The target was phosphatidylinositide phosphatase SAC2.

Target sequence: LYILFFFLVWLYNNCLDATHKDVDVLLLLSNCAYYVAYYDEEADKVNQYQRLSLEGLEKIEIGPEPTLFGKPKYCCMRLHYKNGEMSGYFHTLRAVTRNPEDDGKDTLQCIAEMLRITKQAMGLDVQVVEKKLEKACELLI

Starting minibinder: NDDDEDVSLSIEKIGEREEGNRLVKTFLLEERDGNEVTRLLLIGYKDINDPDSRIDEFSFAREVSREELQ

Predicted starting complex, target first:
Amino acid sequence: LYILFFFLVWLYNNCLDATHKDVDVLLLLSNCAYYVAYYDEEADKVNQYQRLSLEGLEKIEIGPEPTLFGKPKYCCMRLHYKNGEMSGYFHTLRAVTRNPEDDGKDTLQCIAEMLRITKQAMGLDVQVVEKKLEKACELLI
Amino acid sequence: NDDDEDVSLSIEKIGEREEGNRLVKTFLLEERDGNEVTRLLLIGYKDINDPDSRIDEFSFAREVSREELQ
Repeated sequence: LYILFFFLVWLYNNCLDATHKDVDVLLLLSNCAYYVAYYDEEADKVNQYQRLSLEGLEKIEIGPEPTLFGKPKYCCMRLHYKNGEMSGYFHTLRAVTRNPEDDGKDTLQCIAEMLRITKQAMGLDVQVVEKKLEKACELLI
Repeated sequence: NDDDEDVSLSIEKIGEREEGNRLVKTFLLEERDGNEVTRLLLIGYKDINDPDSRIDEFSFAREVSREELQ
């Protein structure tokens, strides 16, 4: 149980819950799990988090954000995971950037590589696929 | 194994200072896994001159002990 890396990302907003602001996420990587920790900037703390096993991480997708209109502005990363025995869960993330010309792809590729290498250290693997992401809502709990 | 085995995570600010144009926030990360507790310091940075800015960078500080936290 050892935190190896951490990254600041944003949860990509699919807009179905009527919120328009990106949610701050600390993505923490340990030797066997990763955390999606929701950072509350007003409170300066993490109020909620999910701990997800690397064993349950099924697929990583990186690619242009799904848009209905116009040109994609951001690169996103979708992490597909199992919850118990059920597949179909995912988080969609984009990199925090200070430069509006930066779509964040290099950062996301680095994160995906760290996830893959760490999962490989467990004797497992995960596919990283580059493709335009499909529009989809996260399953809300 | 008889009791629920919980891994828990806590991240909270423990300090804040200004450095030039940046607000520097120090966070304590605590991870509990059964009887083991790991503590790390994280450093977050925010542009002090932009009230709409968010923390735009985190860096690893180091592992700490209870004594170092006072």

All structures and binding effects here were inferred by computer modelling, not measured.

## Mutant 1

Provided L9V, F27D, L42V and F60I were present, the binder's predicted hold loosened sharply. No reliable pose emerged. The original strand residues had packed against the target: Leu9 against Leu28, Tyr35 and Tyr49, Phe27 against Tyr39 and Asp44, and Leu42 and Phe60 against Phe6. Shrinking them all probably cost too much hydrophobic contact.

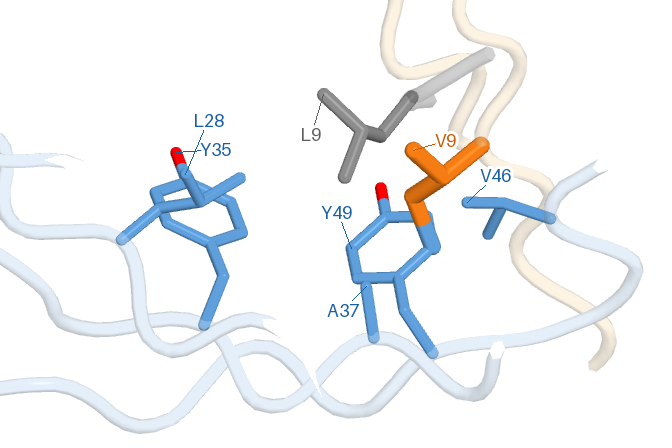
L9V near target Leu28, Tyr35 and Tyr49, with the old side chain gray, the new one orange and target residues blue. Throughout, dashed lines are the polar contacts of just the one model drawn; a bond that most other predictions lack is treated as absent in the text.

## Mutant 2

With L9F, E12L, L40I and F58H introduced, predicted affinity fell steeply, and the model could not place the binder with confidence. Binder Phe58, on the fourth strand, had lain against target Phe6, Leu8 and Leu26, greasy company for a polar histidine. That was only one suspect, since all four positions had touched the target.

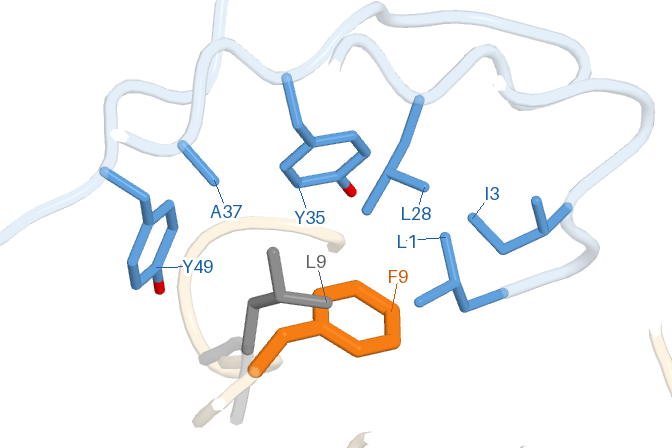
L9F near target Leu28, Tyr35 and Tyr49.

## Mutant 3

What E5P and S59R did, basically, was boost predicted binding, making this the running best. The contacts did not explain it. Binder loop position 5 had no lasting contact before or after, and position 59 only grazed target Phe6 as either serine or arginine.

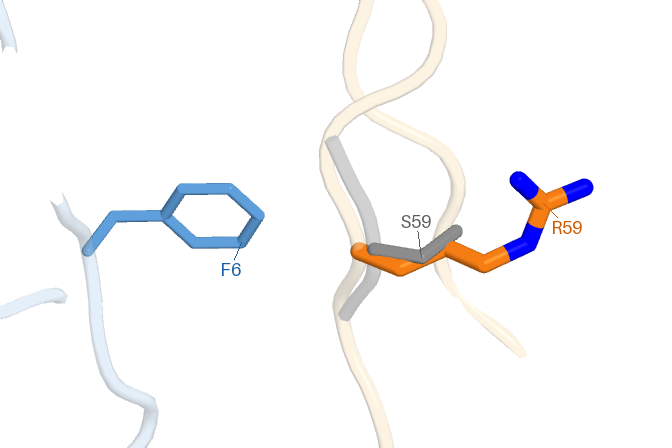
S59R beside target Phe6.

## Mutant 4

Next came D3A, R22A, L40Q and R59N. Predicted verdict: a large loss, in a different pose. Polar Gln40 on the binder's third strand gave up leucine's contact with target Ile3. Binder Ala22 removed a positive charge near target Arg98, and binder Asn59 settled against target Phe5 and Phe6, but these did not rescue the mutant.

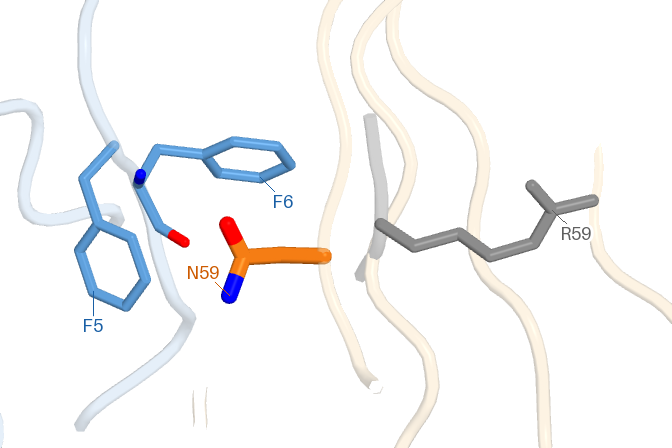
R59N beside target Phe5 and Phe6.

## Mutant 5

Once F27Y, K46D, R54K and D56A were in, binding was expected to drop far below the running best. No dependable pose remained. In the binder's loop, Arg54 had packed against target Trp10 and formed a salt bridge with target Asp24, while Asp56 had paired with target Arg98. Binder Asp46 also put an acid where lysine had been near target Glu41, so worse charge matching may have contributed.

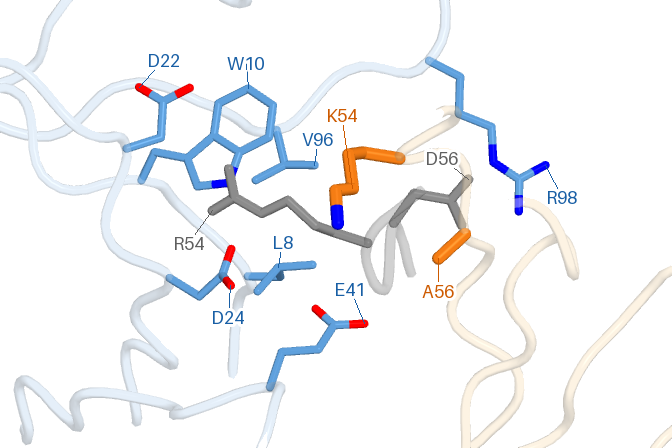
R54K and D56A laid onto the earlier design's pose, near target Trp10, Asp24 and Arg98.

## Mutant 6

Provided N1Q, D2T, D33S and L40V were present, the predicted hold stayed about the same, and the running best was retained. Binder Gln1 and Asp3 gained backbone hydrogen bonds to target Arg51, while binder Thr2 largely let go of it and Val40 lost target Ile3. Gains and losses may have cancelled.

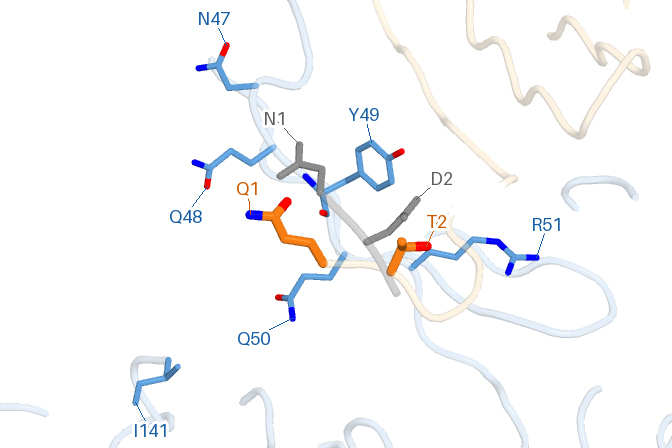
N1Q and D2T near target Gln50 and Arg51.

## Mutant 7

With D2N, N21S, F27H and D56T introduced, predicted affinity rose, and all four were carried forward. His27, on the binder's second strand, still packed against target Tyr39 and added a hydrogen bond that phenylalanine's ring could not make. Binder Asn2 and Asp3 hydrogen-bonded to the backbone of target Arg51, while binder Ser21 stayed clear. Binder Thr56 surrendered the salt bridge to target Arg98, which was apparently dispensable here.

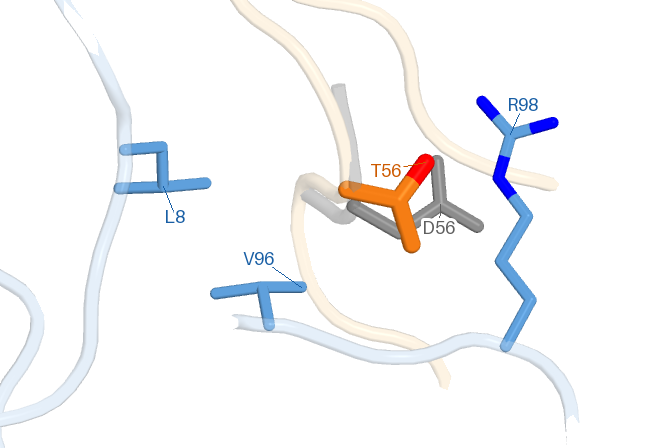
D56T near target Leu8, Val96 and Arg98.

## Mutant 8

What K25H and E31D did was reduce predicted binding. Both shortened side chains on the binder's second strand. His25 lost lysine's salt bridge to target Asp44, and Asp31 lost glutamate's hydrogen bond to target Tyr35, suggesting that reach mattered. The binder's N-terminus also shifted from target Arg51 toward Tyr49.

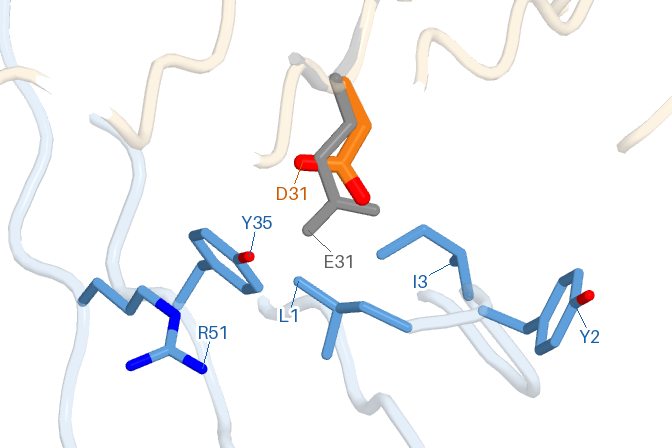
E31D near target Leu1, Ile3 and Tyr35.

## Mutant 9

Then came I11T, H27R, I55A and E57D. Predicted verdict: a heavy loss, with no trustworthy pose. Binder Ile11, on the first strand, had packed against target Leu26 and Val46, and binder Ile55 against target Tyr39 and Glu41. Threonine and alanine offered less nonpolar surface, while arginine removed the binder's His27 ring from beside target Tyr39. Any of these could have hurt.

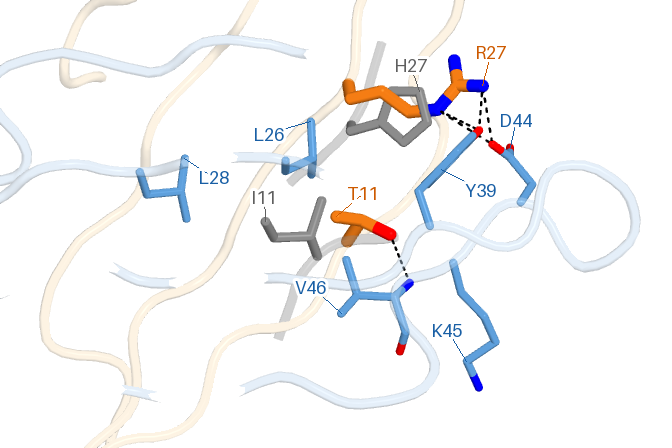
I11T and H27R near target Leu26, Tyr39 and Val46.

## Mutant 10

Once E12L, E31R, R32A and F60L were in, expected binding fell well below the running best. Binder Leu12 and Leu60 still touched target Lys45 and Phe6, respectively. Binder Arg31 kept a hydrogen bond to target Tyr35 but brought positive charge close to target Arg51. Repulsion might explain why the binder's N-terminus lost its hydrogen bonds there.

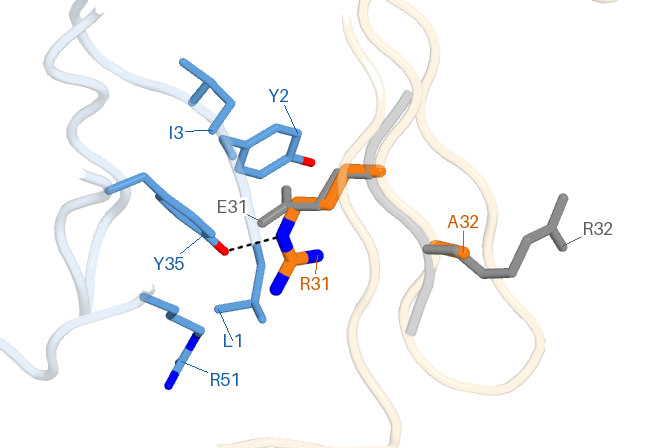
E31R and R32A near target Leu1, Tyr35 and Arg51.

## Mutant 11

Provided N2D, K25P, T56G and V64I were present, the predicted hold loosened greatly. Binder Pro25 lost the salt bridge to target Asp44, and proline, lacking a backbone NH, may also have disturbed the strand. Binder Asp2 and Asp3 both came away from target Arg51. New packing elsewhere, including binder Ala61 against target Phe6, did not compensate.

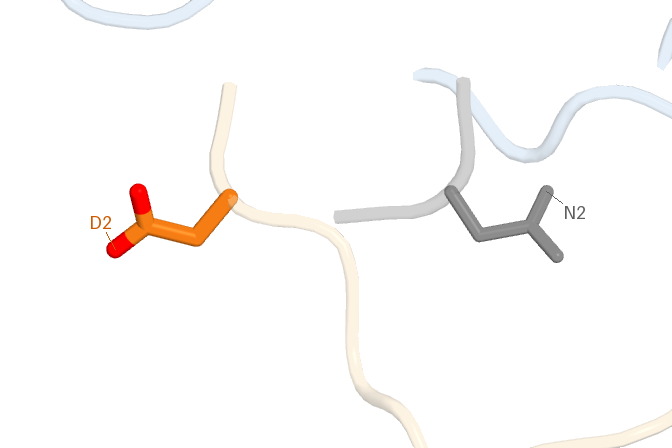
N2D, with the old binder laid onto the new pose and no target residue close enough to draw.

## Mutant 12

With I11L, E31W, R54L and E57V introduced, predicted affinity fell sharply. Binder Trp31 spread over target Leu1, Ile3, Ser30 and Tyr35 but lost the hydrogen bond to Tyr35. Binder Leu54 forfeited salt bridges to target Asp22 and Asp24, and binder Val57 the one to target Arg98. Binder Leu11 traded target Leu26 for Tyr39. Extra hydrophobic bulk seemed a poor replacement for the polar pairings.

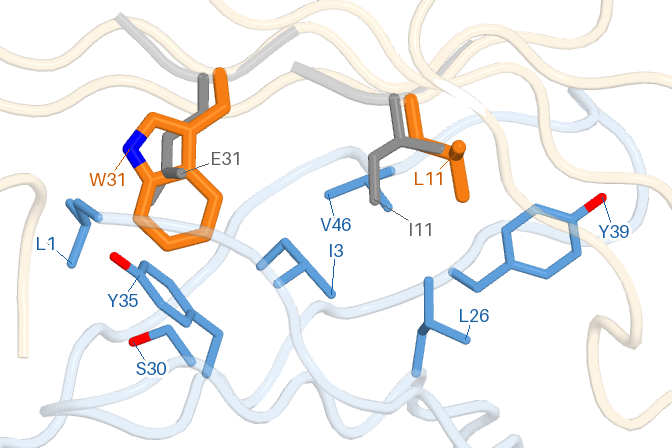
E31W and I11L near target Ile3, Leu26, Tyr35 and Val46.

## Mutant 13

What N1H and L9F did, basically, was weaken predicted binding. Binder Phe9 kept target Tyr35 and Tyr49 but lost Leu28, so a flat ring may have fitted less well than branched leucine. Binder position 1 made only glancing contacts either way, although its neighbours loosened from target Arg51.

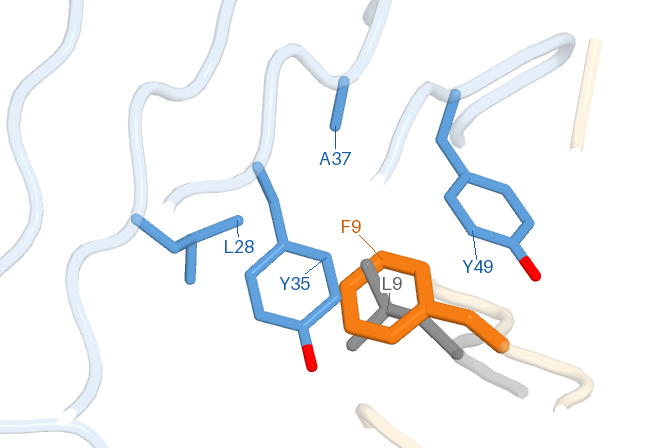
L9F among target Leu28, Tyr35, Ala37 and Tyr49.

## Mutant 14

Next were E12N, L29N, D33P and F58L. Predicted verdict: a large loss, without a credible pose. Binder Leu29 had packed against target Leu28, a poor partner for polar asparagine. Binder Phe58 had spanned target Phe6, Leu8, Leu26 and Tyr39, probably more than leucine could cover. Proline at the binder's strand position 33 was another possible cause.

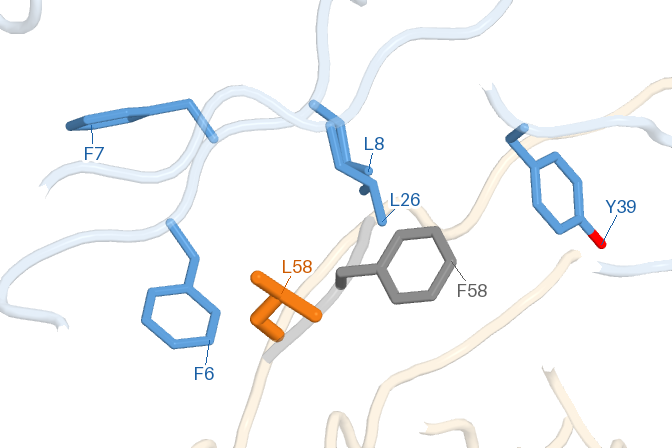
F58L near target Phe6, Leu8, Leu26 and Tyr39.

## Mutant 15

Once D3N, S8T, T38L and G44A were in, binding was expected to increase, and this became the running best. On the binder's third strand, Thr38 had only brushed target Leu1, whereas the larger, nonpolar Leu38 packed against target Tyr2 and Ile3. Binder Leu29 also reached Ile3. This plausibly outweighed the hydrogen bonds and salt bridge that the binder's N-terminus lost with target Arg51. Binder Thr8 and Ala44 added no new contact.

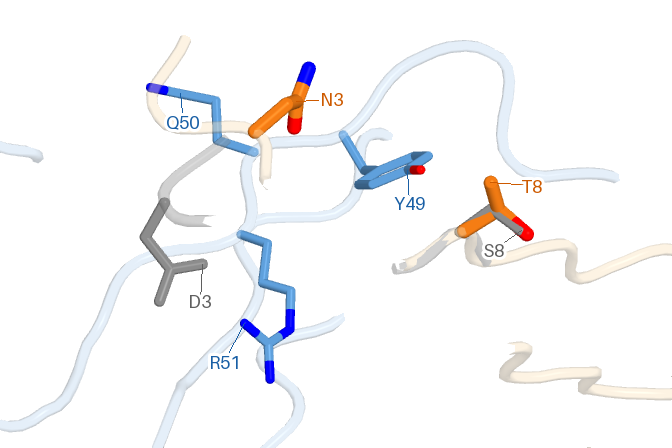
D3N and S8T near target Tyr49, Gln50 and Arg51, with the old binder laid onto the new pose.

## Mutant 16

Provided L9F, K25R, L38R and I55L were present, the predicted hold loosened a great deal. Binder Arg38 swapped leucine's packing against target Ile3 for a hydrogen bond to its backbone, and binder Leu29 lost Ile3 too. Binder Leu55 left target Glu41 for Tyr39. Binder Phe9 kept leucine's partners this time, and Arg25 formed salt bridges with target Glu41 and Asp44, so lost packing around Ile3 was one plausible culprit.

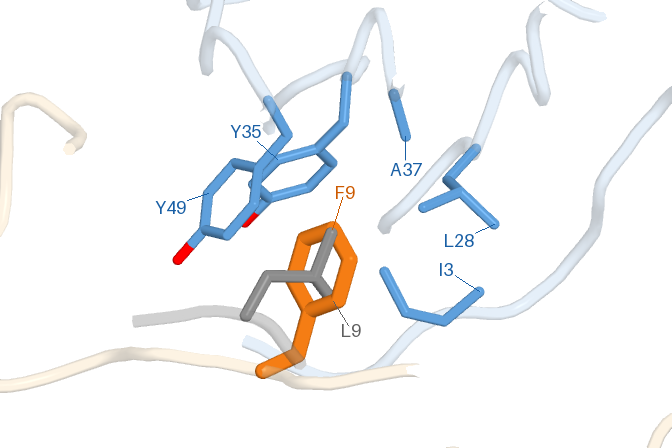
L9F near target Ile3, Leu28, Tyr35 and Tyr49.

## Mutant 17

With E12A, K25R, R54H and E57N introduced, predicted affinity dropped steeply. Binder Arg25 kept the salt bridge to target Asp44, and binder His54 gained a hydrogen bond to target Glu41. However, binder Ala12 scarcely reached target Lys45, and binder Leu29 and Phe60 lost target Ile3 and Phe6, respectively. Thinner packing may have been responsible.

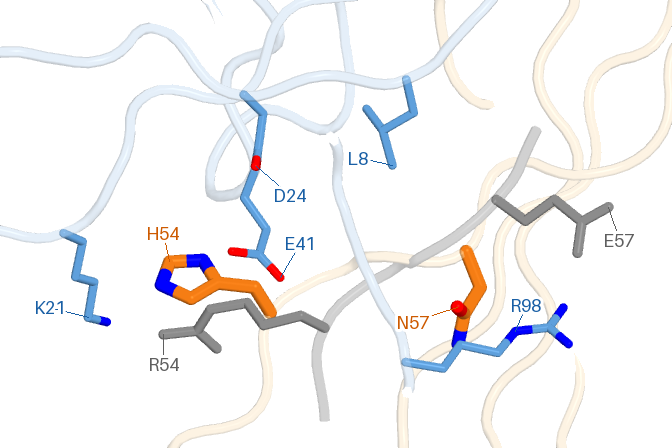
R54H and E57N near target Leu8, Glu41 and Arg98.

## What the predictions favored

Mutant 15 was the overall best, with a confidently modelled interface and far better predicted binding than the start. It carried D2N, D3N, E5P, S8T, N21S, F27H, T38L, G44A, D56T and S59R.

Final sequence: NNNDPDVTLSIEKIGEREEGSRLVKTHLLEERDGNEVLRLLLIAYKDINDPDSRITEFRFAREVSREELQ

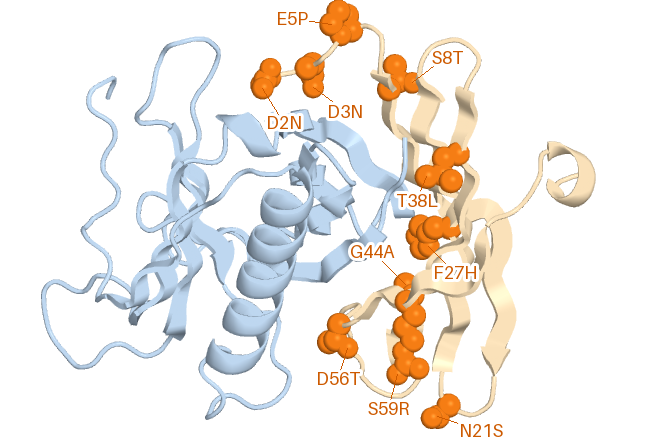
The final complex, with the target pale blue, the binder pale orange and side chains that differ from the start as orange spheres.

No substitution was tested alone, so individual preferences remained inferences. The predictions favored a binder strand hydrogen-bonded along the target's edge, through the backbones of binder Leu9, Ile11 and Lys13 to target Tyr49, Val46 and Asp44. Hydrophobic side chains covered the adjoining surface: binder Leu9 and Leu29 at target Leu28, Ile11 at Leu26 and Val46, Leu38 and Leu40 at Ile3, Leu42 and Phe60 at Phe6, and the broad ring of Phe58 between Phe6, Leu8, Leu26 and Tyr39.

The favored polar residues had matching partners: binder His27 with target Tyr39, Glu31 with Tyr35, and Lys13 and Lys25 with Asp44. Salt bridges to target Arg51 and Arg98 appeared negotiable. The predictions argued against phenylalanine at binder position 9, replacing Glu31, removing the positive charge at 25, and shrinking several hydrophobic contact residues at once or making them polar.